A lysine on one helix of the target, anti-sigma F factor antagonist, stands out at this site: the starting antibody Fv surrounds it with hydrophobic side chains and glutamates. All binding outcomes here are predictions, drawn from computed structures of the complex.

Target sequence: MKIEFQKKSSALIVKIQGEIDHHCAAIIREKIEKEYQKSDTKNLVFDFEFVTFMDSSGIGMVIGRYKNVLAYGGKTAVVNANEKVSKIFQMAGMQKIIPQYQSVAEALQQMGGVKNAV

Starting Fv: VH: QVQLVQSGAEVKKPGSSVKVSCKASGGSIRDLIISWVRQAPGQGLEWMGWINGYAGLLNYAQKFQGRVIITADESSNTAYMELNSLKSEDTAVYYCAKEVLIFDDDDDPHYFSVIGIWGQGTMVTVSS VL: DIVLTQTPLSLPVSLGDQASISCRSSQSLVQGGFGTYLHWYLQKPGQSPKLLIYKVSNRASGVPDRFSGSGSGTDFTLKISRVEAEDLGVYFCSQSLFSPPETFGAGTKLELK

This is the structural model for those sequences.
């Protein structure tokens, strides 16, 4: 498991490589918390291009980051999830709170673009 | 303690449209997932779709795709469901409902949502 | 779409009776370690539905302990240990695992003999 950070357009982009399971979820949470606070960003983007597997611990880590970001008035998105990871997101109800996009660029556009017409 | 109050009953002609409102109190609509469910007279419940206005997310049952528009207006704290090209079989009570997000912290921690708090319903009658 | 079949469609009772309502799903509602996504609602006469039980056996806030849910995979049961007048109405099971759409059973009307 490897984790990389990049700051773009007021978003922290978190690229994770490998499996997100009970062995590494707490480590990922801690690293994201430190980098999110340090980077002074509002939004959070998970780049799952190289994530091969995710279990309930990984889901809990993502939802925990979503709640934290929401408390600071930010938005959370996921990009590049494979079919298997995307399916577990849907079954855990995350498709109702965290949008999925096809690229980092798309996510940044949607987060910084036109507000919901209501 | 969120409450949902819906607009009043409507009588519509076939081919027209209806827009039902669902006003939230005790919380902001931007923080809610609002589902829409209908019930034809003497019949069961039929799920139509949901919206999360803050996240910019929504979904429709395929049966209603192309005819239904679900929106949320943060300034009025109100969600809306518009159903177009009305037919007599669209005669039903239309409910909005708030989903409850639940964290299950057992052996496999996860979140899920379930339809929890319902509005009072809006009767829509479609007749010529 | 997932079909939920409730039996019976009508359940006449006397106050104080035990009542049992069955719900059968066309597919398993289990999602690995996340649990089983079968829920129960009560619609009292002239009212909107109210959540009673979520994920098979968890009572919603304010629901009396005379209500209990059980089941596995595709077969589920709602039990009321002693029926009270306020329990009369239509009971719906619902699944939220296979969505869109979420689906409901046709309902079971609990009514006085």
């Amino acid at each position: 498991m490897k984790i990389e950070f990049q700051k773009k357009s007021s978003a922290l982009i978190v690229k994770i490589q490998g499996e997100i399971d009970h062995h590494c979820a707490a480590i990922i949470r801690e690293k994201i918390e430190k980098e999110y606070q340090k980077s002074d960003t509002k939004n959070l983007v998970f780049d799952f291009e190289f994530v091969t597997f995710m279990d309930s611990s990984g889901i809990g880590m993502v939802i925990g980051r979503y709640k934290n970001v929401l408390a600071y008035g930010g938005k959370t998105a996921v990009v590049n999830a494979n079919e298997k990871v995307s399916k577990i997101f849907q079954m855990a109800g995350m498709q109702k709170i965290i949008p999925q996009y096809q690229s980092v660029a798309e996510a940044l556009q949607q987060m910084g673009g036109v507000k919901n017409a209501v | 303690q969120v409450q949902l109050v819906q607009s009043g009953a409507e009588v519509k002609k076939p081919g027209s449209s209806v827009k039902v409102s669902c006003k939230a109190s005790g919380g902001s609509i931007r923080d809610l997932i609002i589902s829409w469910v209908r019930q034809a007279p003497g019949q069961g419940l039929e799920w139509m779709g949901w919206i999360n206005g803050y996240a910019g997310l929504l979904n429709y049952a395929q049966k209603f795709q192309g005819r239904v528009i679900i929106t949320a207006d943060e300034s009025s704290n109100t969600a809306y469901m518009e159903l177009n090209s009305l037919k007599s079989e669209d005669t039903a009570v239309y409910y909005c409902a708030k989903e409850v997000l639940i964290f299950d912290d057992d052996d496999d921690p996860h979140y899920f949502s379930v339809i929890g708090i319902w509005g009072q319903g809006t009767m829509v009658t479609v007749s010529s | 779409d997932i079909v939920l079949t409730q039996t019976p469609l009508s359940l006449p009772v006397s106050l104080g009776d035990q009542a049992s309502i069955s719900c059968r799903s066309s597919q398993s509602l289990v999602q690995g370690g996340f649990g089983t996504y079968l829920h129960w609602y009560l619609q009292k006469p002239g009212q909107s539905p109210k959540l009673l039980i979520y994920k098979v056996s968890n009572r919603a806030s304010g629901v009396p302990d005379r209500f209990s849910g059980s089941g596995s995979g595709t077969d589920f049961t709602l039990k009321i240990s002693r029926v009270e007048a306020e329990d009369l109405g239509v009971y719906f099971c619902s699944q939220s695992l296979f969505s869109p759409p979420e689906t409901f059973g046709a309902g079971t009307k609990l009514e006085l003999k």

Numbering is sequential along each chain. Binder residues are marked HC (heavy chain) or LC (light chain), and unmarked residues are the target's. The lysine is Lys96. Each mutant is made from the running best and compared with it.

Does LC Ala60Phe sacrifice binding strength?

Result: No, predicted strength improves, and the mutation is kept. Neither side chain at this CDR-L2 position steadily touches the target, and LC Phe34 loses its packing on Ala92, so the contacts leave the gain unexplained.

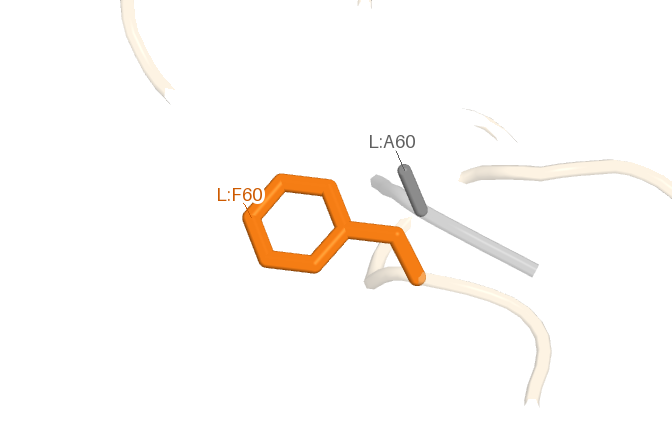
LC Ala60Phe, with no target residue near enough to draw; close-ups show old side chains gray, new ones orange and target residues blue. In every panel, a dashed line is a polar contact in that particular model; the text goes by what most predictions agree on, which may be fewer bonds.

Do HC Tyr54Phe, HC Ser113Ala and LC Gln31Tyr together hurt binding?

Result: Yes, predicted binding suffers. Without its hydroxyl, HC Phe54 still rests on Leu70 and Lys75 but loses the hydrogen bond to the Gly73 backbone. HC Ala113 gives up a faint touch on Lys96, LC Tyr31 reaches Ile88 as well as Met91, and the pose shifts. The lost bond may matter, though it is not tested alone.

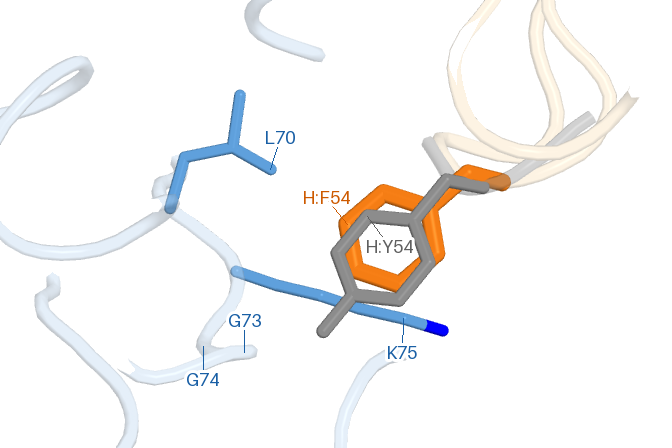
HC Tyr54Phe with Leu70, Gly73, Gly74 and Lys75.

Does the HC Phe112Thr mutant outperform the running best?

Result: No, it is predicted to underperform. The CDR-H3 phenylalanine only grazes Ala92, and threonine makes no steady contact. The pose shifts and HC Ile33 leaves Ile97, suggesting that the ring helps shape the loop.

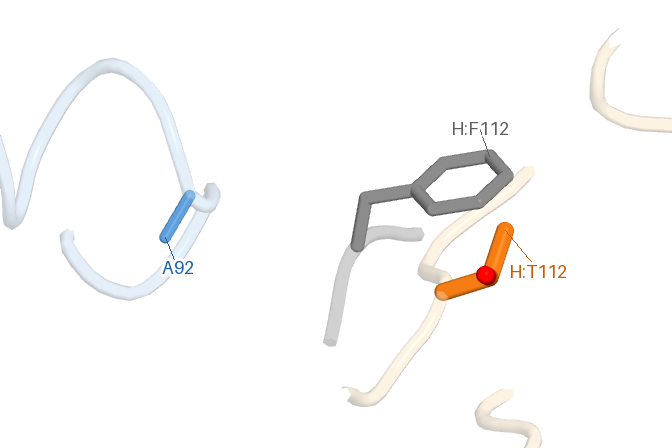
HC Phe112Thr with Ala92.

How does the mutant with HC Glu99Gln, HC Asp108Ser and HC Pro109His bind compared with the running best?

Result: Far more weakly, by prediction, with no reliable pose. In CDR-H3, HC Glu99 had a salt bridge to Lys96, which neutral glutamine cannot form. HC Asp108 brushed Ser56, and the HC Pro109 backbone hydrogen-bonded to it. Lost charge and altered loop shape are both plausible causes.

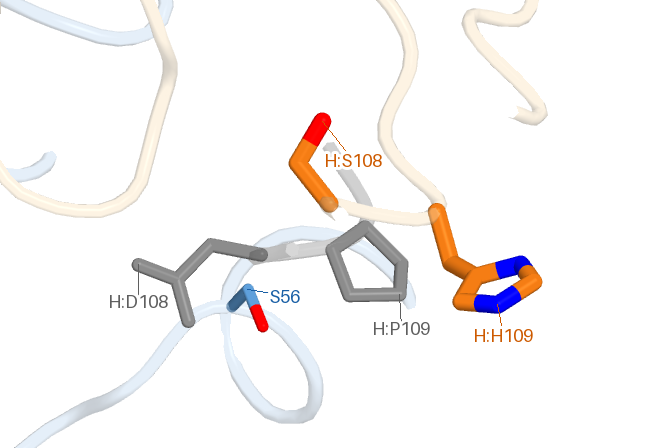
HC Pro109His and HC Asp108Ser with Ser56, laid onto the earlier design's pose.

Does LC Ser99Thr sacrifice binding strength?

Result: Yes, a great deal of predicted strength is lost. Neither residue at this CDR-L3 position steadily contacts the target, yet the pose shifts and LC Tyr37 loses its hydrogen bond to the Met91 backbone. The extra methyl group presumably acts indirectly in this setting.

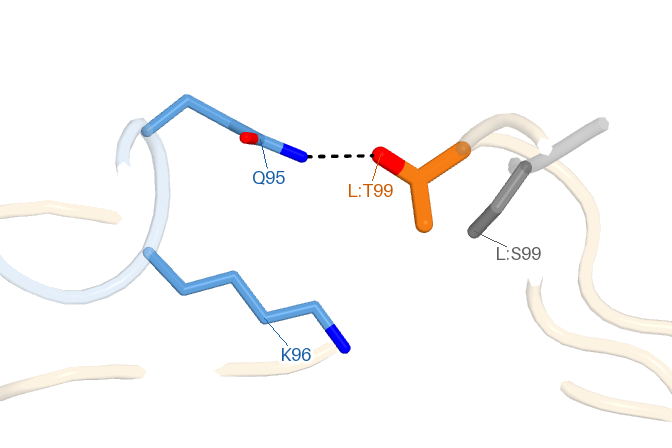
LC Ser99Thr with Gln95 and Lys96.

Do HC Gly56Trp, HC Asp108Tyr and HC Tyr111Thr hurt binding?

Result: Yes, predicted binding falls sharply, and the pose becomes uncertain. Bulky rings replace residues that only skimmed Asn116 and Ser56, while HC Thr111 removes the ring that lay on Ile63. Either crowding or lost hydrophobic cover could be responsible.

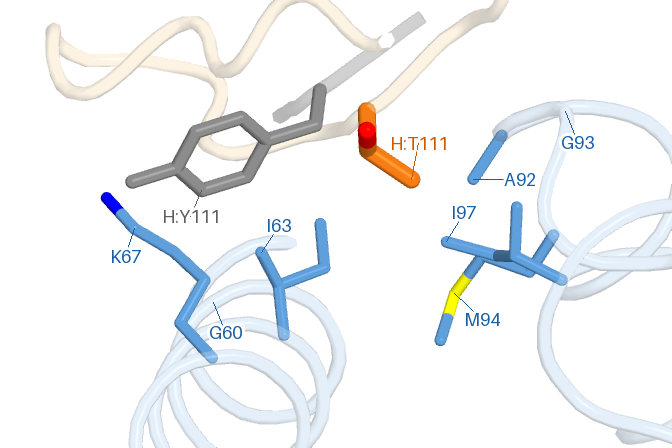
HC Tyr111Thr with nearby residues including Ile63, Lys67, Met94 and Ile97.

Does the HC Leu58Val mutant outperform the running best?

Result: No, it is predicted to do far worse, and no dependable pose emerges. The CDR-H2 leucine packed on Val118, the target's last residue. That contact hardly explains so large a loss; shorter, beta-branched valine may also disturb the loop.

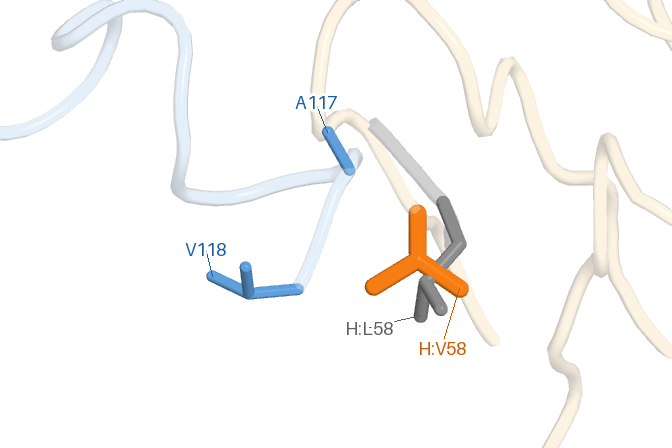
HC Leu58Val with Ala117 and Val118.

How does the LC Gln31Ile mutant bind compared with the running best?

Result: It is predicted to bind much more weakly and cannot be placed with confidence. The CDR-L1 glutamine lay against Met91. Isoleucine is more hydrophobic, but perhaps lacks the shape or polar tip this position needs.

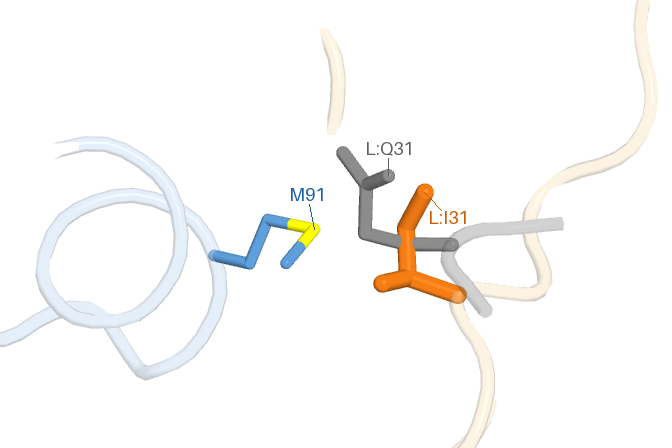
LC Gln31Ile with Met91.

Do HC Tyr54His, HC Leu57Phe and HC Leu101Phe sacrifice binding strength?

Result: Yes, predicted strength drops steeply, leaving no trustworthy pose. HC Tyr54 bonded to Gly73 and packed on Leu70 and Lys75, HC Leu57 fitted against Lys96, Ile97 and Pro99, and HC Leu101 grazed Lys67. Histidine may fall short or the phenylalanines may crowd, but their effects cannot be separated.

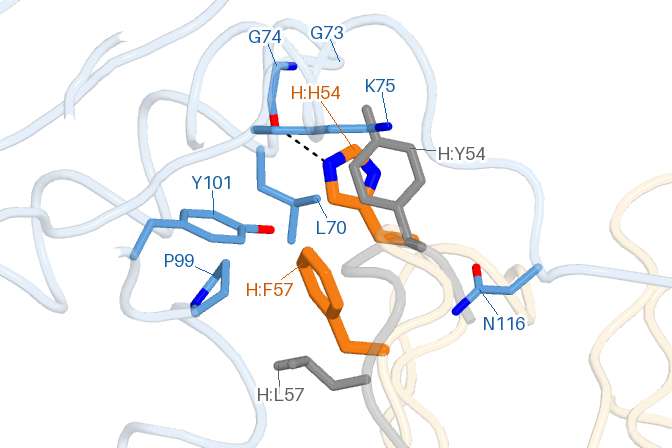
HC Tyr54His and HC Leu57Phe with residues including Leu70, Gly73, Lys75 and Pro99.

Does HC Tyr111Phe hurt binding?

Result: No, it is predicted to help, and it joins the running best. Tyrosine packed on Ile63. In a shifted pose, phenylalanine lies against Gly93, Lys96 and Ile97, and its backbone hydrogen-bonds to that of Ala92. HC Phe103 now covers Ile63, Tyr66 and Lys67, though LC Tyr37 loses its bond to Met91. Shedding the hydroxyl probably lets the ring settle into a largely nonpolar patch.

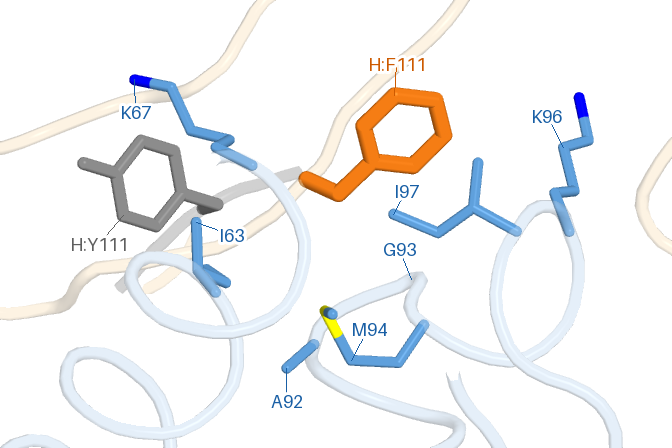
HC Tyr111Phe with residues including Ile63, Ala92, Gly93, Lys96 and Ile97.

Does the mutant with HC Leu57Thr, HC Phe103Ser and HC Ser113Arg outperform the running best?

Result: No, its predicted binding is far poorer, with no credible pose. Small polar residues replace the leucine on Lys96, Ile97 and Pro99 and the ring on the Ile63 helix. Arginine brings positive charge to where serine hydrogen-bonded to Lys96. Any of these could do harm.

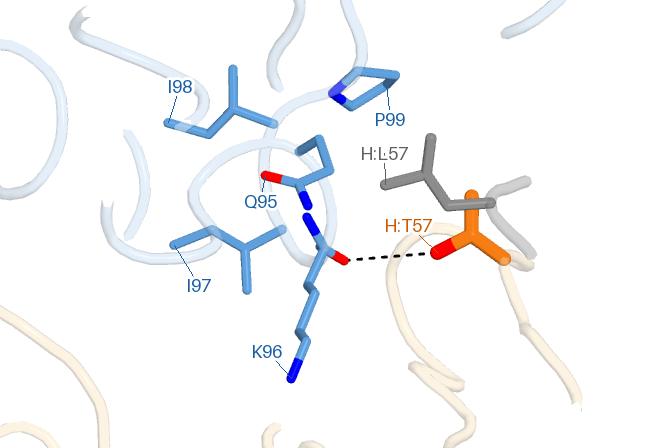
HC Leu57Thr with Gln95, Lys96, Ile97, Ile98 and Pro99.

How does the mutant with HC Asp107Pro, HC His110Leu and LC Phe98Pro bind compared with the running best?

Result: More tightly, by prediction, and all three mutations are carried forward. HC Pro107 packs on Arg29, and the backbone hydrogen bond at this position moves from Ser56 to Arg65. HC Leu110 meets Ile59, whereas histidine met Ala92. LC Pro98 rests on Gln90 and Met91, where phenylalanine had no steady contact. The unchanged HC Asp108 gains a salt bridge to Arg29, while HC Phe103 leaves Tyr66 and Ile97. Proline may steady the CDR-H3 tip, but the credit belongs to the set.

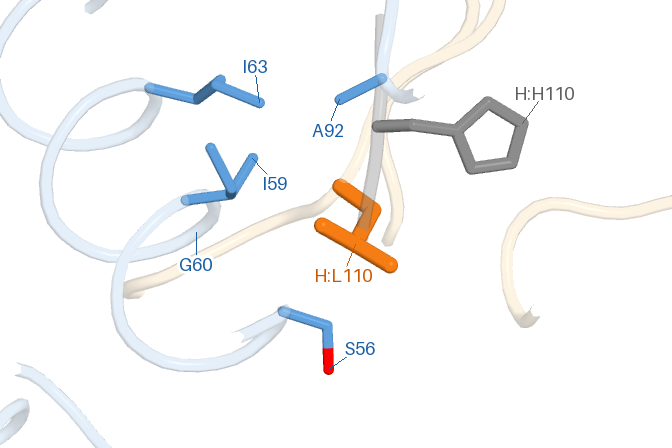
HC His110Leu with Ser56, Ile59, Gly60, Ile63 and Ala92.

Do HC Leu57Asn, HC Pro109Glu and HC Phe111Thr sacrifice binding strength?

Result: Yes, the predicted loss is large. HC Asn57 trades packing along Lys96 to Pro99 for a hydrogen bond to the Gln95 backbone. HC Glu109 loses proline's contact with Gly64. HC Thr111 just brushes Ile63, where the ring also covered Gly93, Met94 and Ile97. The pose shifts, and the new bond seems poor compensation for so much hydrophobic contact.

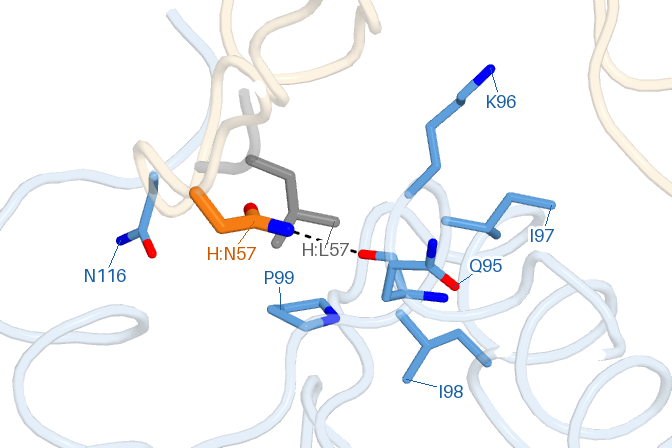
HC Leu57Asn with Gln95 through Pro99 and Asn116.

Does LC Ser99Thr hurt binding in the current running best?

Result: No, predicted binding is essentially unchanged, and serine stays. Both residues lightly touch Gln90, although LC Phe34 slips off Ile88. The same mutation was costly earlier, so its effect appears to depend on the surroundings, which now include LC Pro98.

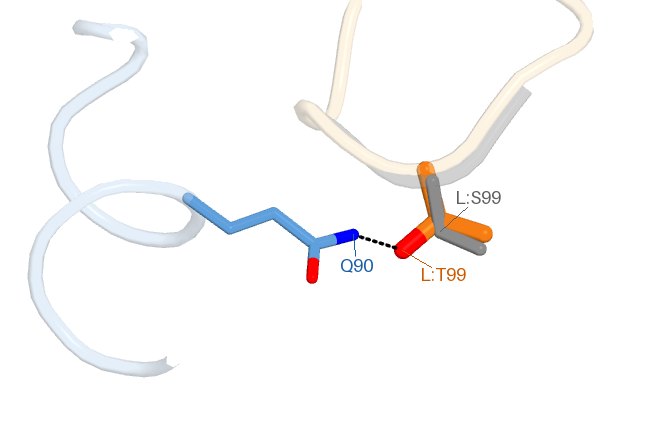
LC Ser99Thr with Gln90.

Does the HC Ser28Thr mutant outperform the running best?

Result: No, they are predicted to perform alike, and the mutation is not kept. Neither side chain at this CDR-H1 position engages the target, so the added methyl probably has little to affect.

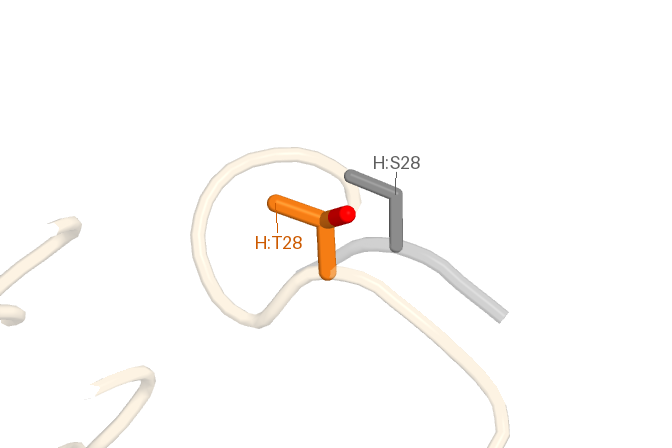
HC Ser28Thr, with no target residue close enough to show.

How does the mutant with HC Arg30Phe, HC Glu99Lys and LC Tyr37His bind compared with the running best?

Result: Its predicted binding is much weaker. HC Lys99 packs on Lys96, putting like charges together where there was a salt bridge. HC Phe30 and LC His37 lose light contacts with Gly73 and Met91, respectively, and packing on Ile59 and Ile88 disappears too. The charge reversal is the likeliest cause, though it is not isolated.

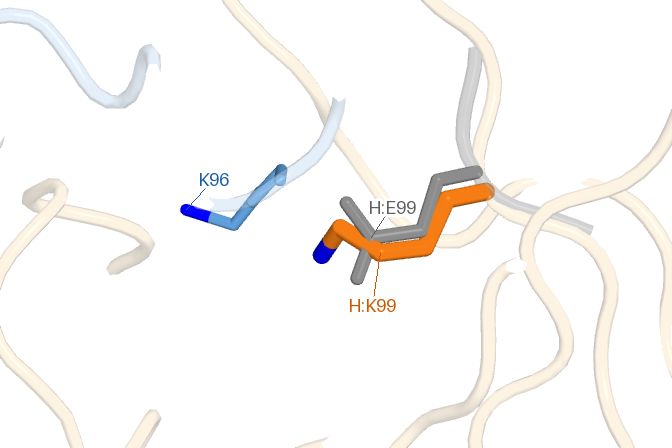
HC Glu99Lys with Lys96.

Do HC Ile33Glu, HC Asn52Ala and HC Asp108Trp sacrifice binding strength?

Result: Yes, predicted strength falls heavily, and the pose is left unresolved. HC Ile33 packed on Lys96, and HC Asn52 hydrogen-bonded to its backbone, which an alanine side chain cannot do. Tryptophan cannot replace the salt bridges from HC Asp108 to Arg29 and Arg65. Each loss may contribute.

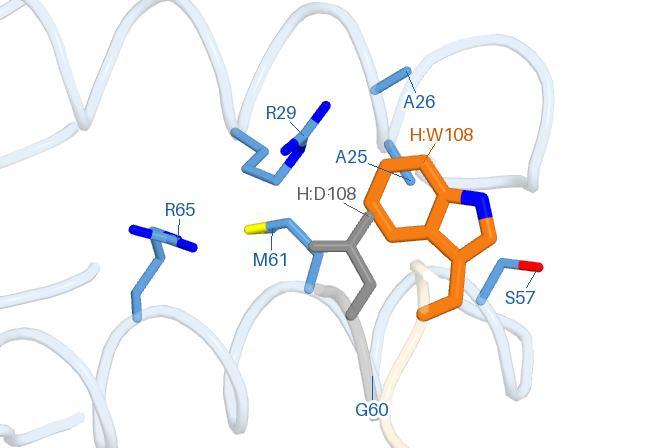
HC Asp108Trp with residues including Arg29, Gly60, Met61 and Arg65.

The best design overall carries HC Asp107Pro, HC His110Leu, HC Tyr111Phe, LC Ala60Phe and LC Phe98Pro. It is predicted to bind far better than the start, with a confidently modeled interface.

Final Fv: VH: QVQLVQSGAEVKKPGSSVKVSCKASGGSIRDLIISWVRQAPGQGLEWMGWINGYAGLLNYAQKFQGRVIITADESSNTAYMELNSLKSEDTAVYYCAKEVLIFDDDPDPLFFSVIGIWGQGTMVTVSS VL: DIVLTQTPLSLPVSLGDQASISCRSSQSLVQGGFGTYLHWYLQKPGQSPKLLIYKVSNRFSGVPDRFSGSGSGTDFTLKISRVEAEDLGVYFCSQSLPSPPETFGAGTKLELK

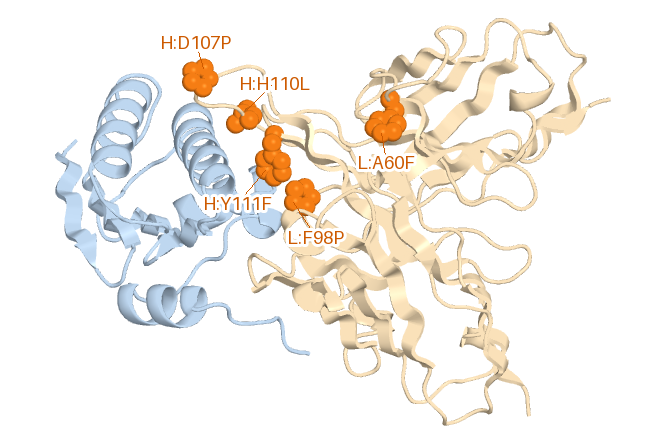
The final complex, with the target pale blue, the binder pale orange and side chains that differ from the start as orange spheres.

What does this target want from a binder? The predictions favor enclosing Lys96, with acids at HC 99 and LC 102, hydrogen bonds from HC Asn52 and HC Ser113, and packing from HC Ile33, HC Trp50 and HC Leu57. They favor hydrophobic CDR-H3 side chains along the Ile59 to Lys67 helix: HC Phe103, HC Leu110 and especially HC Phe111, which also reaches Met94 and Ile97. HC Pro107 and acidic HC Asp108 suit Arg29 and Arg65. At the edges, HC Tyr54 bonds to Gly73, while LC Gln31, LC Phe34 and LC Pro98 cover Met91.

The predictions argue against removing the acid at HC 99 or placing small polar residues at HC 57, 103 or 111, although that evidence comes from combined mutations. Single mutants also warn against HC Leu58Val, HC Phe112Thr and LC Gln31Ile, so even a residue with little target contact deserves care.